Biochemist: The target is the epsilon subunit of bacterial DNA polymerase III, with this sequence: MSWNWFKKIAKEQPKFWENYLASFEKSEGSNRYVVFDCETTGLDIKSDRILSIGAVAIENNKILVSSTFSLFVKQDIFKPETVSIHGILKEGEEKVVEAEAVIQFLEFIKNATLVGHHINFDIEMINQALKRLDLRKLKNQYMDTDIMFQKYKHYPSEQHSSLDELCDEFKVRKSDRHTATGDAFITALIFLKLKKKLSI

The starting design is an 88-residue minibinder: SAEEEEIADNEADLHEIDMEISRDPHTLKVFIQVLKMWRDQLKFDRGIFKRKRREHPRYARQYSKLIRMANAKIAQAEAAIAEVKALQ

A model of the two together, with the target as the first chain:
């Protein structure tokens, strides 16, 4: 048994990562979009962590209600005062460890084009979680509804808009804002309206 | 005209959701949340169509069509919500 063979066995890629990479080898390009949003402990890519992920799939210019994703990521148990106060979670809300959240997210998105509002932040948060698993970055193509809105309004590249501003522009209800699933669905509605306005 | 374009855009928007239900138990709770959000968006849109119908009597028939379409989609969403709740 050669040293190189032994090293390959010791560094074997996880099966879920091999499956994710394999999804990009399909002969036909994907026309599937996945709109997602992360709720996080803060805005620092390196020190902050994902608290929840919400996503919806789009195929054939339709949001597929049957293809939705929602996970809550387990908080650090070394904060006992917060855990004891929030120890009674809503029934049916289950938290998973970060590794499991990433695994399920990769299985949901596969080779889809990812969509979000200010999506670079969310992608970098996922990439940090992948890095903690000793894995490489996401390979998906990305679209950003802020950039699409810039094109629609003829804004300069340095002019950014909030998701709330896009809701006002496109008459999308804001009452479910500030949850990962709510923001993902809102962003999906806005994405479809923007695609139509831009004829793409 | 701009009003005619807005009416056409709203009609297309009413067809942007596929409400087919999955029986996968892992997704049922999220389905109810998303279906309720879509139903409530449809109700909000219907309110806008009713206001626009009053403001634009020239297009009253077209806005009445949008209101009927919204009503049908709301009923569809409520039926889907009830079906998902019955699976839980």
């Amino acid at each position: 048994m050669s040293w190189n063979w032994f090293k390959k066995i010791a560094k074997e890629q996880p099966k879920f990562w091999e499956n994710y990479l394999a999804s990009f080898e399909k002969s036909e390009g994907s026309n599937r979009y996945v709109v997602f949003d992360c709720e996080t402990t803060g805005l620092d890519i390196k020190s902050d962590r994902i608290l929840s992920i919400g996503a919806v799939a789009i195929e054939n210019n339709k949001i597929l209600v049957s293809s939705t994703f929602s996970l809550f990521v387990k908080q650090d148990i070394f904060k006992p005062e917060t855990v004891s106060i929030h120890g009674i979670l809503k029934e049916g809300e289950e938290k998973v460890v970060e590794a499991e959240a990433v695994i399920q997210f990769l299985e949901f998105i596969k080779n889809a084009t990812l969509v979000g509002h200010h999506i670079n932040f969310d992608i970098e948060m996922i990439n940090q979680a992948l890095k903690r698993l000793d894995l490489r970055k996401l390979k998906n193509q990305y679209m950003d509804t802020d950039i699409m809105f810039q094109k629609y309004k003829h804004y300069p590249s340095e002019q950014h808009s909030s998701l709330d501003e896009l809701c006002d522009e496109f008459k999308v209800r804001k009452s479910d804002r500030h949850t990962a699933t709510g923001d993902a669905f809102i962003t999906a509605l806005i994405f479809l309206k923007l695609k139509k306005k831009l004829s793409i | 005209s701009a009003e005619e374009e807005e009416i056409a855009d709203n009609e297309a928007d009413l067809h942007e959701i596929d409400m087919e239900i999955s029986r996968d138990p892992h997704t049922l709770k999220v389905f109810i949340q998303v279906l309720k959000m879509w139903r409530d968006q449809l109700k909000f849109d219907r309110g806008i169509f009713k206001r626009k119908r009053r403001e634009h009597p020239r297009y009253a028939r077209q806005y009445s069509k949008l209101i009927r379409m919204a009503n049908a989609k709301i009923a569809q969403a409520e039926a889907a919500i009830a079906e998902v709740k019955a699976l839980q």

How does it sit on the target?

Structural biologist: The structures and binding effects I describe are all predicted, not measured. The binder's first helix sets D9 and D13 against the target's K193, K196 and K197. In the following loop, E16 and D18 pair their backbone with the target's I63 and V65. The second helix lays V34, M37 and W38 over target F185, then continues toward target K171 and R173.

Biochemist: With that design as the baseline, what does D18A/F44I do?

Structural biologist: Predicted affinity falls sharply, and the mutant cannot be placed reliably. In the baseline, loop residue D18 rests against target L64, while F44 on the second helix covers target K171 and R173. Both replacements shrink a contacting side chain, but their effects cannot be separated.

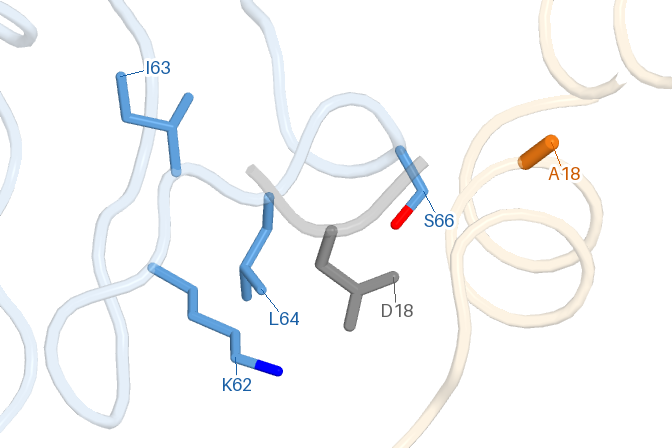
D18A is overlaid on the baseline pose near target K62, I63, L64 and S66, with the old side chain gray, the new one orange and target residues blue. Each close-up shows one of several predicted models, with close polar atoms joined by dashes; only those that persist from model to model count as bonds in the text.

Biochemist: What about D40Q, on the second helix?

Structural biologist: It is expected to be a much weaker binder. Both side chains lie against target R173, so the contacts alone don't explain it. Losing a negative charge beside that arginine is a plausible cause.

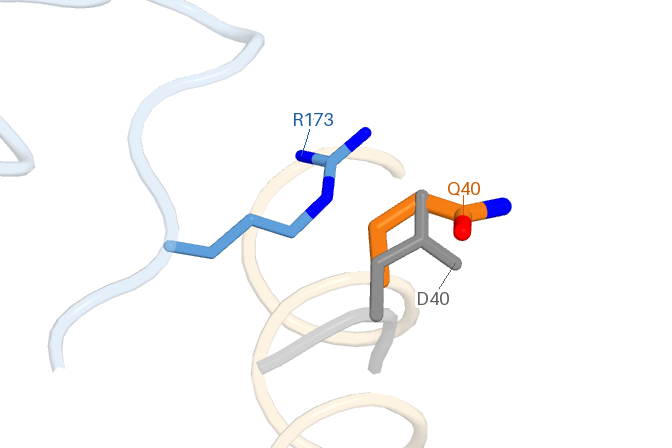
D40Q is shown beside target R173.

Biochemist: And Q41E, next door?

Structural biologist: That brings a large predicted loss, with no dependable pose. Q41 hydrogen-bonds to the backbone of target K171 and R173 and touches V172 and L189. Glutamate has nearly the same shape but cannot donate a hydrogen bond, and its charge may sit poorly near those nonpolar residues.

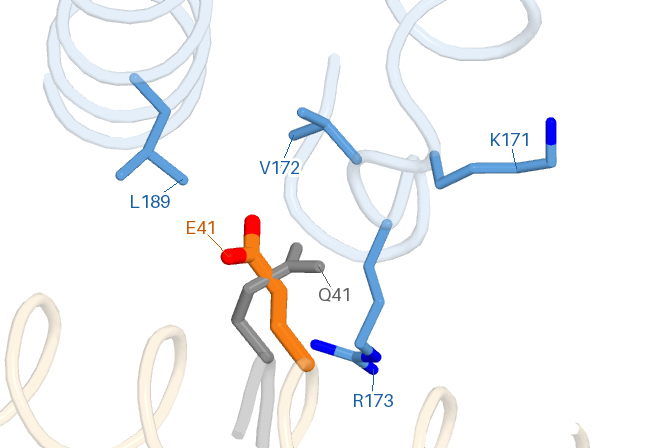
Q41E is overlaid on the baseline pose among target K171, V172, R173 and L189.

Biochemist: How does D9F/E20R fare?

Structural biologist: Predicted binding is improved, and this mutant becomes the baseline. Position 9 trades a backbone hydrogen bond to target K196 and a salt bridge with K197 for packing against K193, K196 and K197. Lysines have long hydrocarbon stems that can support an aromatic ring. Binder D13 also gains packing on target K193. In the loop, E20 only grazes target S66, whereas R20 pairs with it backbone to backbone. Either replacement, or both, could supply the gain.

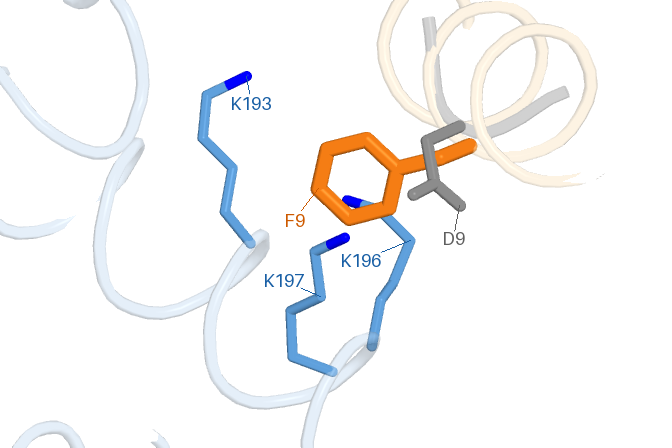
D9F is shown with target K193, K196 and K197.

Biochemist: What happens with E16F in the loop?

Structural biologist: Predicted affinity drops steeply. E16 pairs with the backbone of target I63, touches L192 and forms a salt bridge with K196, while phenylalanine finds no lasting partner. The binder shifts, making new contacts through its I7, L14 and H15 but pulling F9 off the lysines. The glutamate probably helps hold the loop in register.

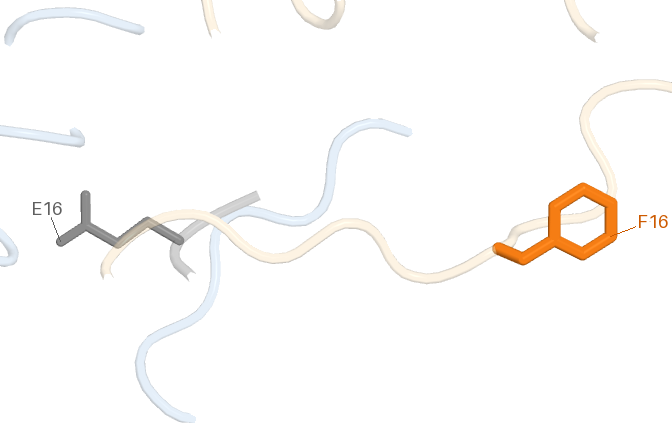
E16F is shown with the baseline binder overlaid on the new pose and no target residue near enough to draw.

Biochemist: And the alanine pair, F9A/V30A?

Structural biologist: Predicted binding is greatly reduced. A9 only brushes target K196, and A30 scarcely reaches target T68 and S70, where the valine of the second helix normally rests. Packing also disappears between binder D13 and target K193, and between binder M37 and target D176. Alanine may be too small at either site, or both.

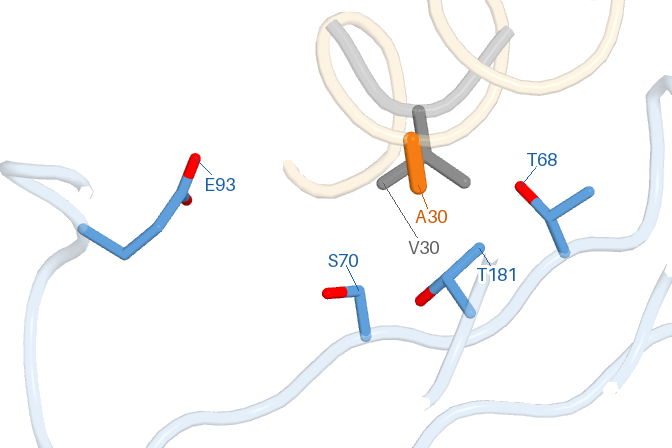
V30A is shown with target T68, S70, E93 and T181.

Biochemist: What does M37Y do?

Structural biologist: It is expected to reduce affinity severely, and no trustworthy pose emerges. M37 reaches from the second helix to target D176, G182, F185 and I186. Flexible methionine can follow that surface, whereas a rigid, bulky tyrosine probably cannot.

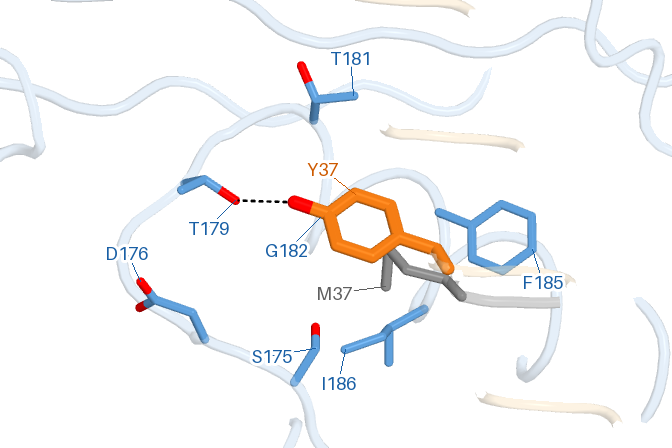
M37Y is shown with nearby target residues, including D176, G182, F185 and I186.

Biochemist: Back in the loop, what about S22E?

Structural biologist: Predicted affinity falls. In this baseline, serine only skims target S66, as does its replacement, but binder R20 loses its backbone hydrogen bond to S66. The longer, charged side chain may disturb the loop's shape.

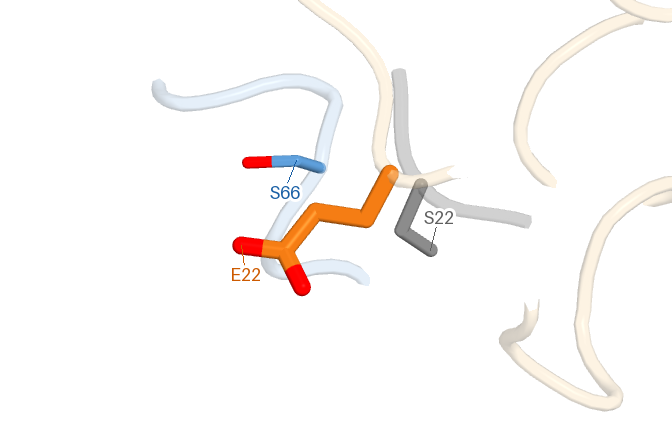
S22E is shown beside target S66.

Biochemist: And A12Q, on the first helix?

Structural biologist: Predicted binding is essentially unchanged, so the baseline keeps alanine. Either residue rests on target K196. Binder F9 gains a backbone hydrogen bond to that lysine, without evident benefit.

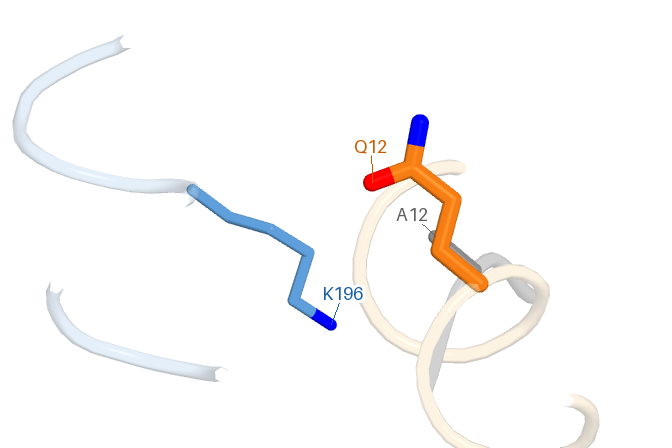
A12Q is shown beside target K196.

Biochemist: How does L35F compare?

Structural biologist: It is expected to bind far more weakly, and its placement is uncertain. L35, on the second helix, touches target V65. Phenylalanine is hydrophobic too, so the likely problem is its size or shape.

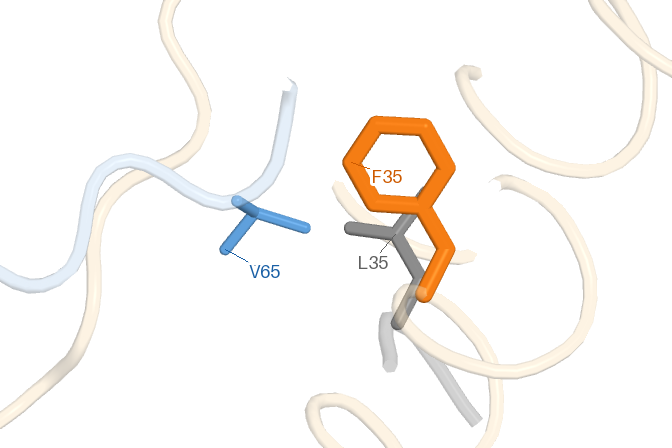
L35F is shown beside target V65.

Biochemist: What comes of F9Q/K29Y?

Structural biologist: A large predicted loss. Q9 only grazes target K196 and K197, giving up the ring's packing. Y29 on the second helix reaches target E91, where K29 has no stable contact. The pose moves, binder D13 loses target K193, and binder E16 leaves target L192. The missing ring, the new tyrosine contact or both could drive that shift.

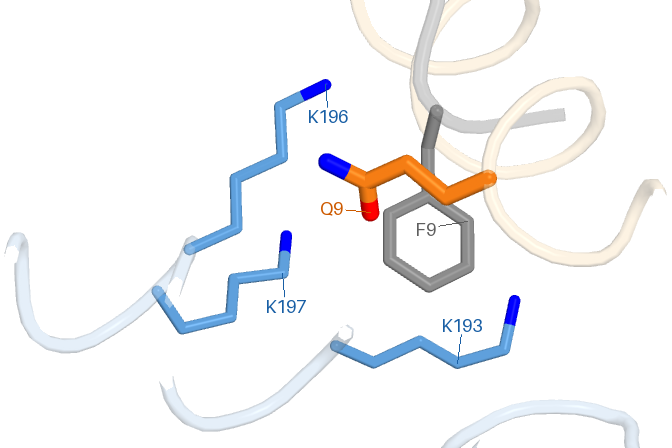
F9Q is shown near target K193, K196 and K197, with the baseline binder overlaid on the new pose.

Biochemist: What about I17K?

Structural biologist: Predicted affinity falls a long way. I17 points from the loop onto target I63 and F185, a nonpolar patch that presumably disfavors a charge. Lysine makes no persistent contact, and the binder slides. Its E11 now pairs with the backbone of target I63, and its F9 leaves the lysines.

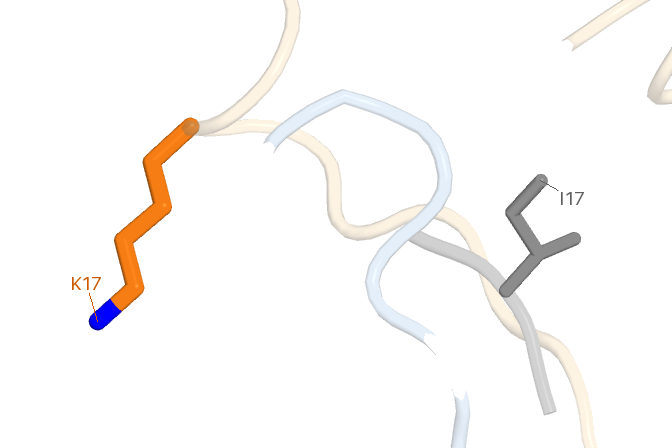
I17K is shown with the baseline binder overlaid on the new pose and no target residue within drawing range.

Biochemist: And D45E, farther along the second helix?

Structural biologist: Predicted binding is much reduced. D45 hardly touches target K171, while the longer glutamate forms a salt bridge with target K193. Binder Q41 gains packing on target L189, but binder M37 loses target I186. These changes don't readily explain so large a loss, though they show that a new salt bridge guarantees nothing.

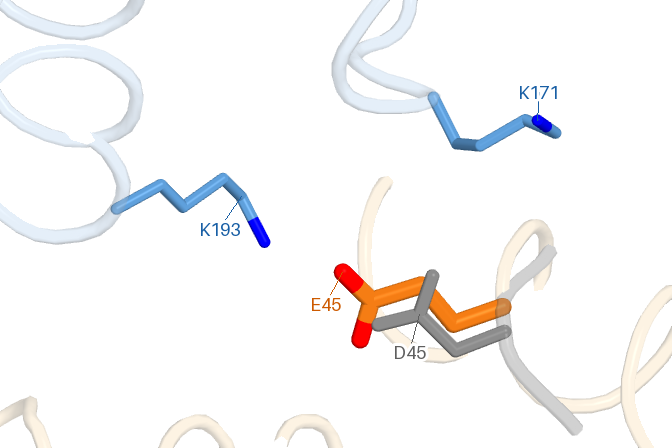
D45E is shown with target K171 and K193.

Biochemist: What does Q33N do?

Structural biologist: That mutant is expected to be a far weaker binder. Q33 extends from the second helix to target T181, and asparagine holds no steady contact. It keeps the amide but is one methylene shorter, which suggests that reach matters here.

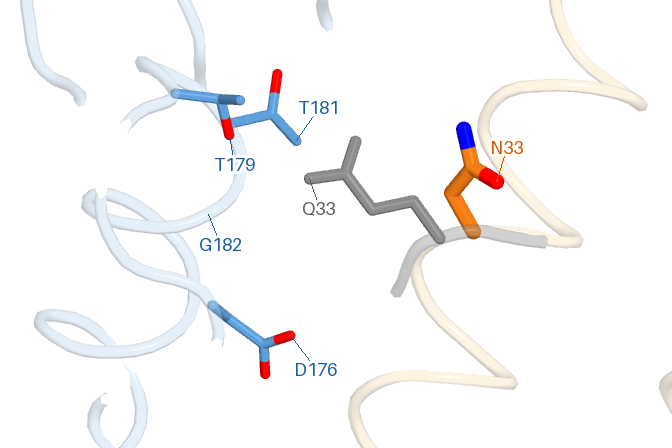
Q33N is shown with target D176, T179, T181 and G182.

Biochemist: How about F9D/M37L?

Structural biologist: The pair is expected to reduce affinity. D9 recovers its backbone hydrogen bond to target K196 and its salt bridge with K197, in place of the ring's packing. L37 keeps target D176 and F185 and adds S175, but loses G182 and I186. Binder Q41 picks up target L189, while binder D13 loses its packing on target K193 and binder E16 its salt bridge with target K196. Branched leucine may fit less well than methionine, but this mutant doesn't isolate it.

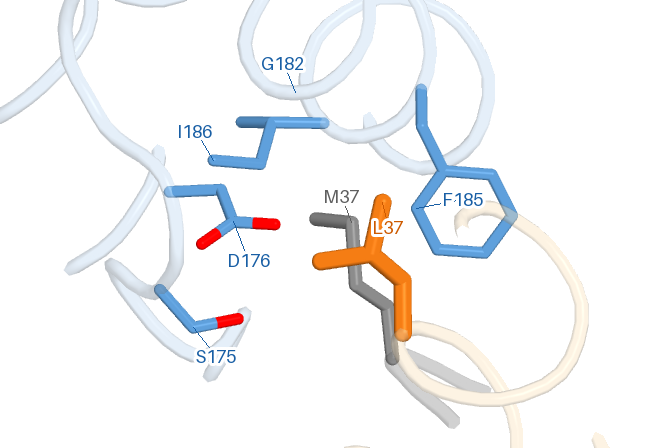
M37L is shown with target S175, D176, G182, F185 and I186.

Biochemist: What happens with F31Q?

Structural biologist: Predicted affinity rises, and the baseline now carries F31Q alongside D9F/E20R. On the second helix, F31 lies against target V65 and S66, while glutamine keeps only V65. Elsewhere, binder D18, S22 and V30 gain packing on target K62, S66 and T181, respectively. Removing the ring may let the loop and helix settle closer to the target.

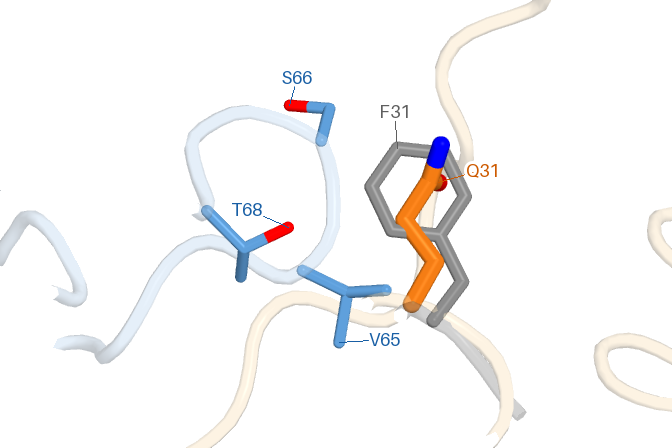
F31Q is shown with target V65, S66 and T68.

Biochemist: And D18V/D40F on that baseline?

Structural biologist: The predicted loss is large. V18 preserves the aspartate's packing on target K62 and L64 and its backbone pairing with I63 and V65. F40 still touches target R173 but cannot form the salt bridge that D40 makes in this baseline. Binder E16, V30 and W38 lose target L192, T181 and L189, respectively, although binder Q41 gains L189. Together with D40Q, this suggests that the charge at position 40 matters, but D18V may contribute.

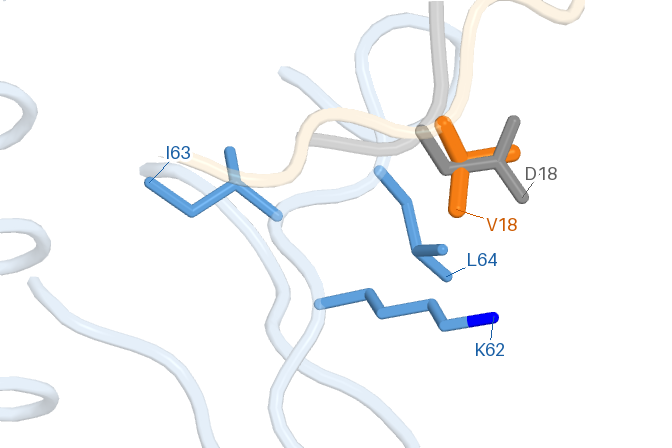
D18V is shown with target K62, I63 and L64.

Biochemist: What does I21G do?

Structural biologist: Predicted affinity stays about level, and the baseline keeps isoleucine. Either loop residue only brushes target V65 and S66, so this side chain seems to add little to the interface.

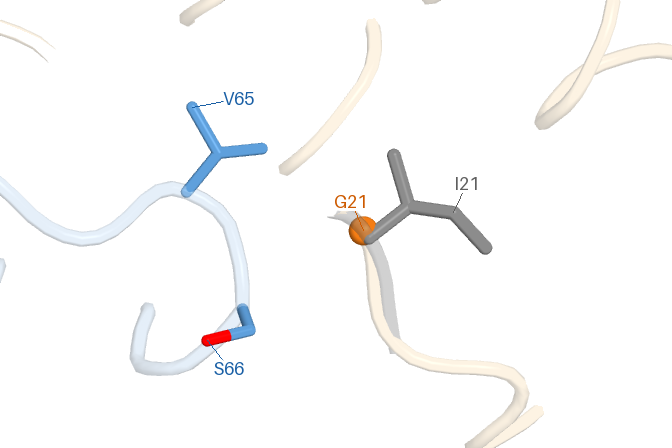
I21G is shown with target V65 and S66.

Biochemist: Which design comes out best overall?

Structural biologist: The D9F/E20R/F31Q mutant, which is expected to be a much stronger binder than the starting design and has a confidently modelled interface. Its sequence is: SAEEEEIAFNEADLHEIDMRISRDPHTLKVQIQVLKMWRDQLKFDRGIFKRKRREHPRYARQYSKLIRMANAKIAQAEAAIAEVKALQ

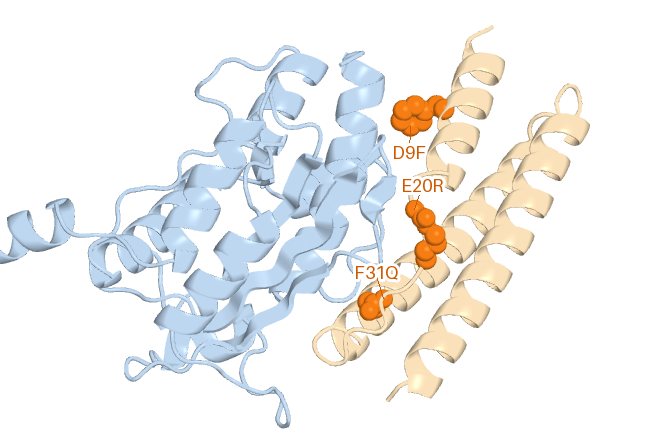
The whole complex is shown with the target pale blue, the binder pale orange and the side chains of D9F/E20R/F31Q as orange spheres.

Biochemist: So what does this target want from a binder?

Structural biologist: The predictions favor a closely fitted hydrophobic center, with binder I17, V34, M37 and W38 around target F185, and binder L35 on target V65. Beside it, they favor a loop that pairs its backbone with target I63, V65 and S66 through binder E16, D18 and R20.

On the second helix, glutamine is preferred at position 31 over a ring, at 33 apparently for its reach, and at 41 for hydrogen bonds to the target's backbone. Aspartate suits position 40, next to target R173. On the first helix, the best design meets the target's lysines with an acidic D13 and an aromatic F9, though the evidence for F9, like that for binder V30 and F44, comes only from paired replacements.

Binder positions 12 and 21 look more tolerant. The predictions argue against aromatic rings at 16, 35 and 37, lysine at 17, glutamate at 22, 41 or 45, a shorter side chain at 33 and loss of the charge at 40.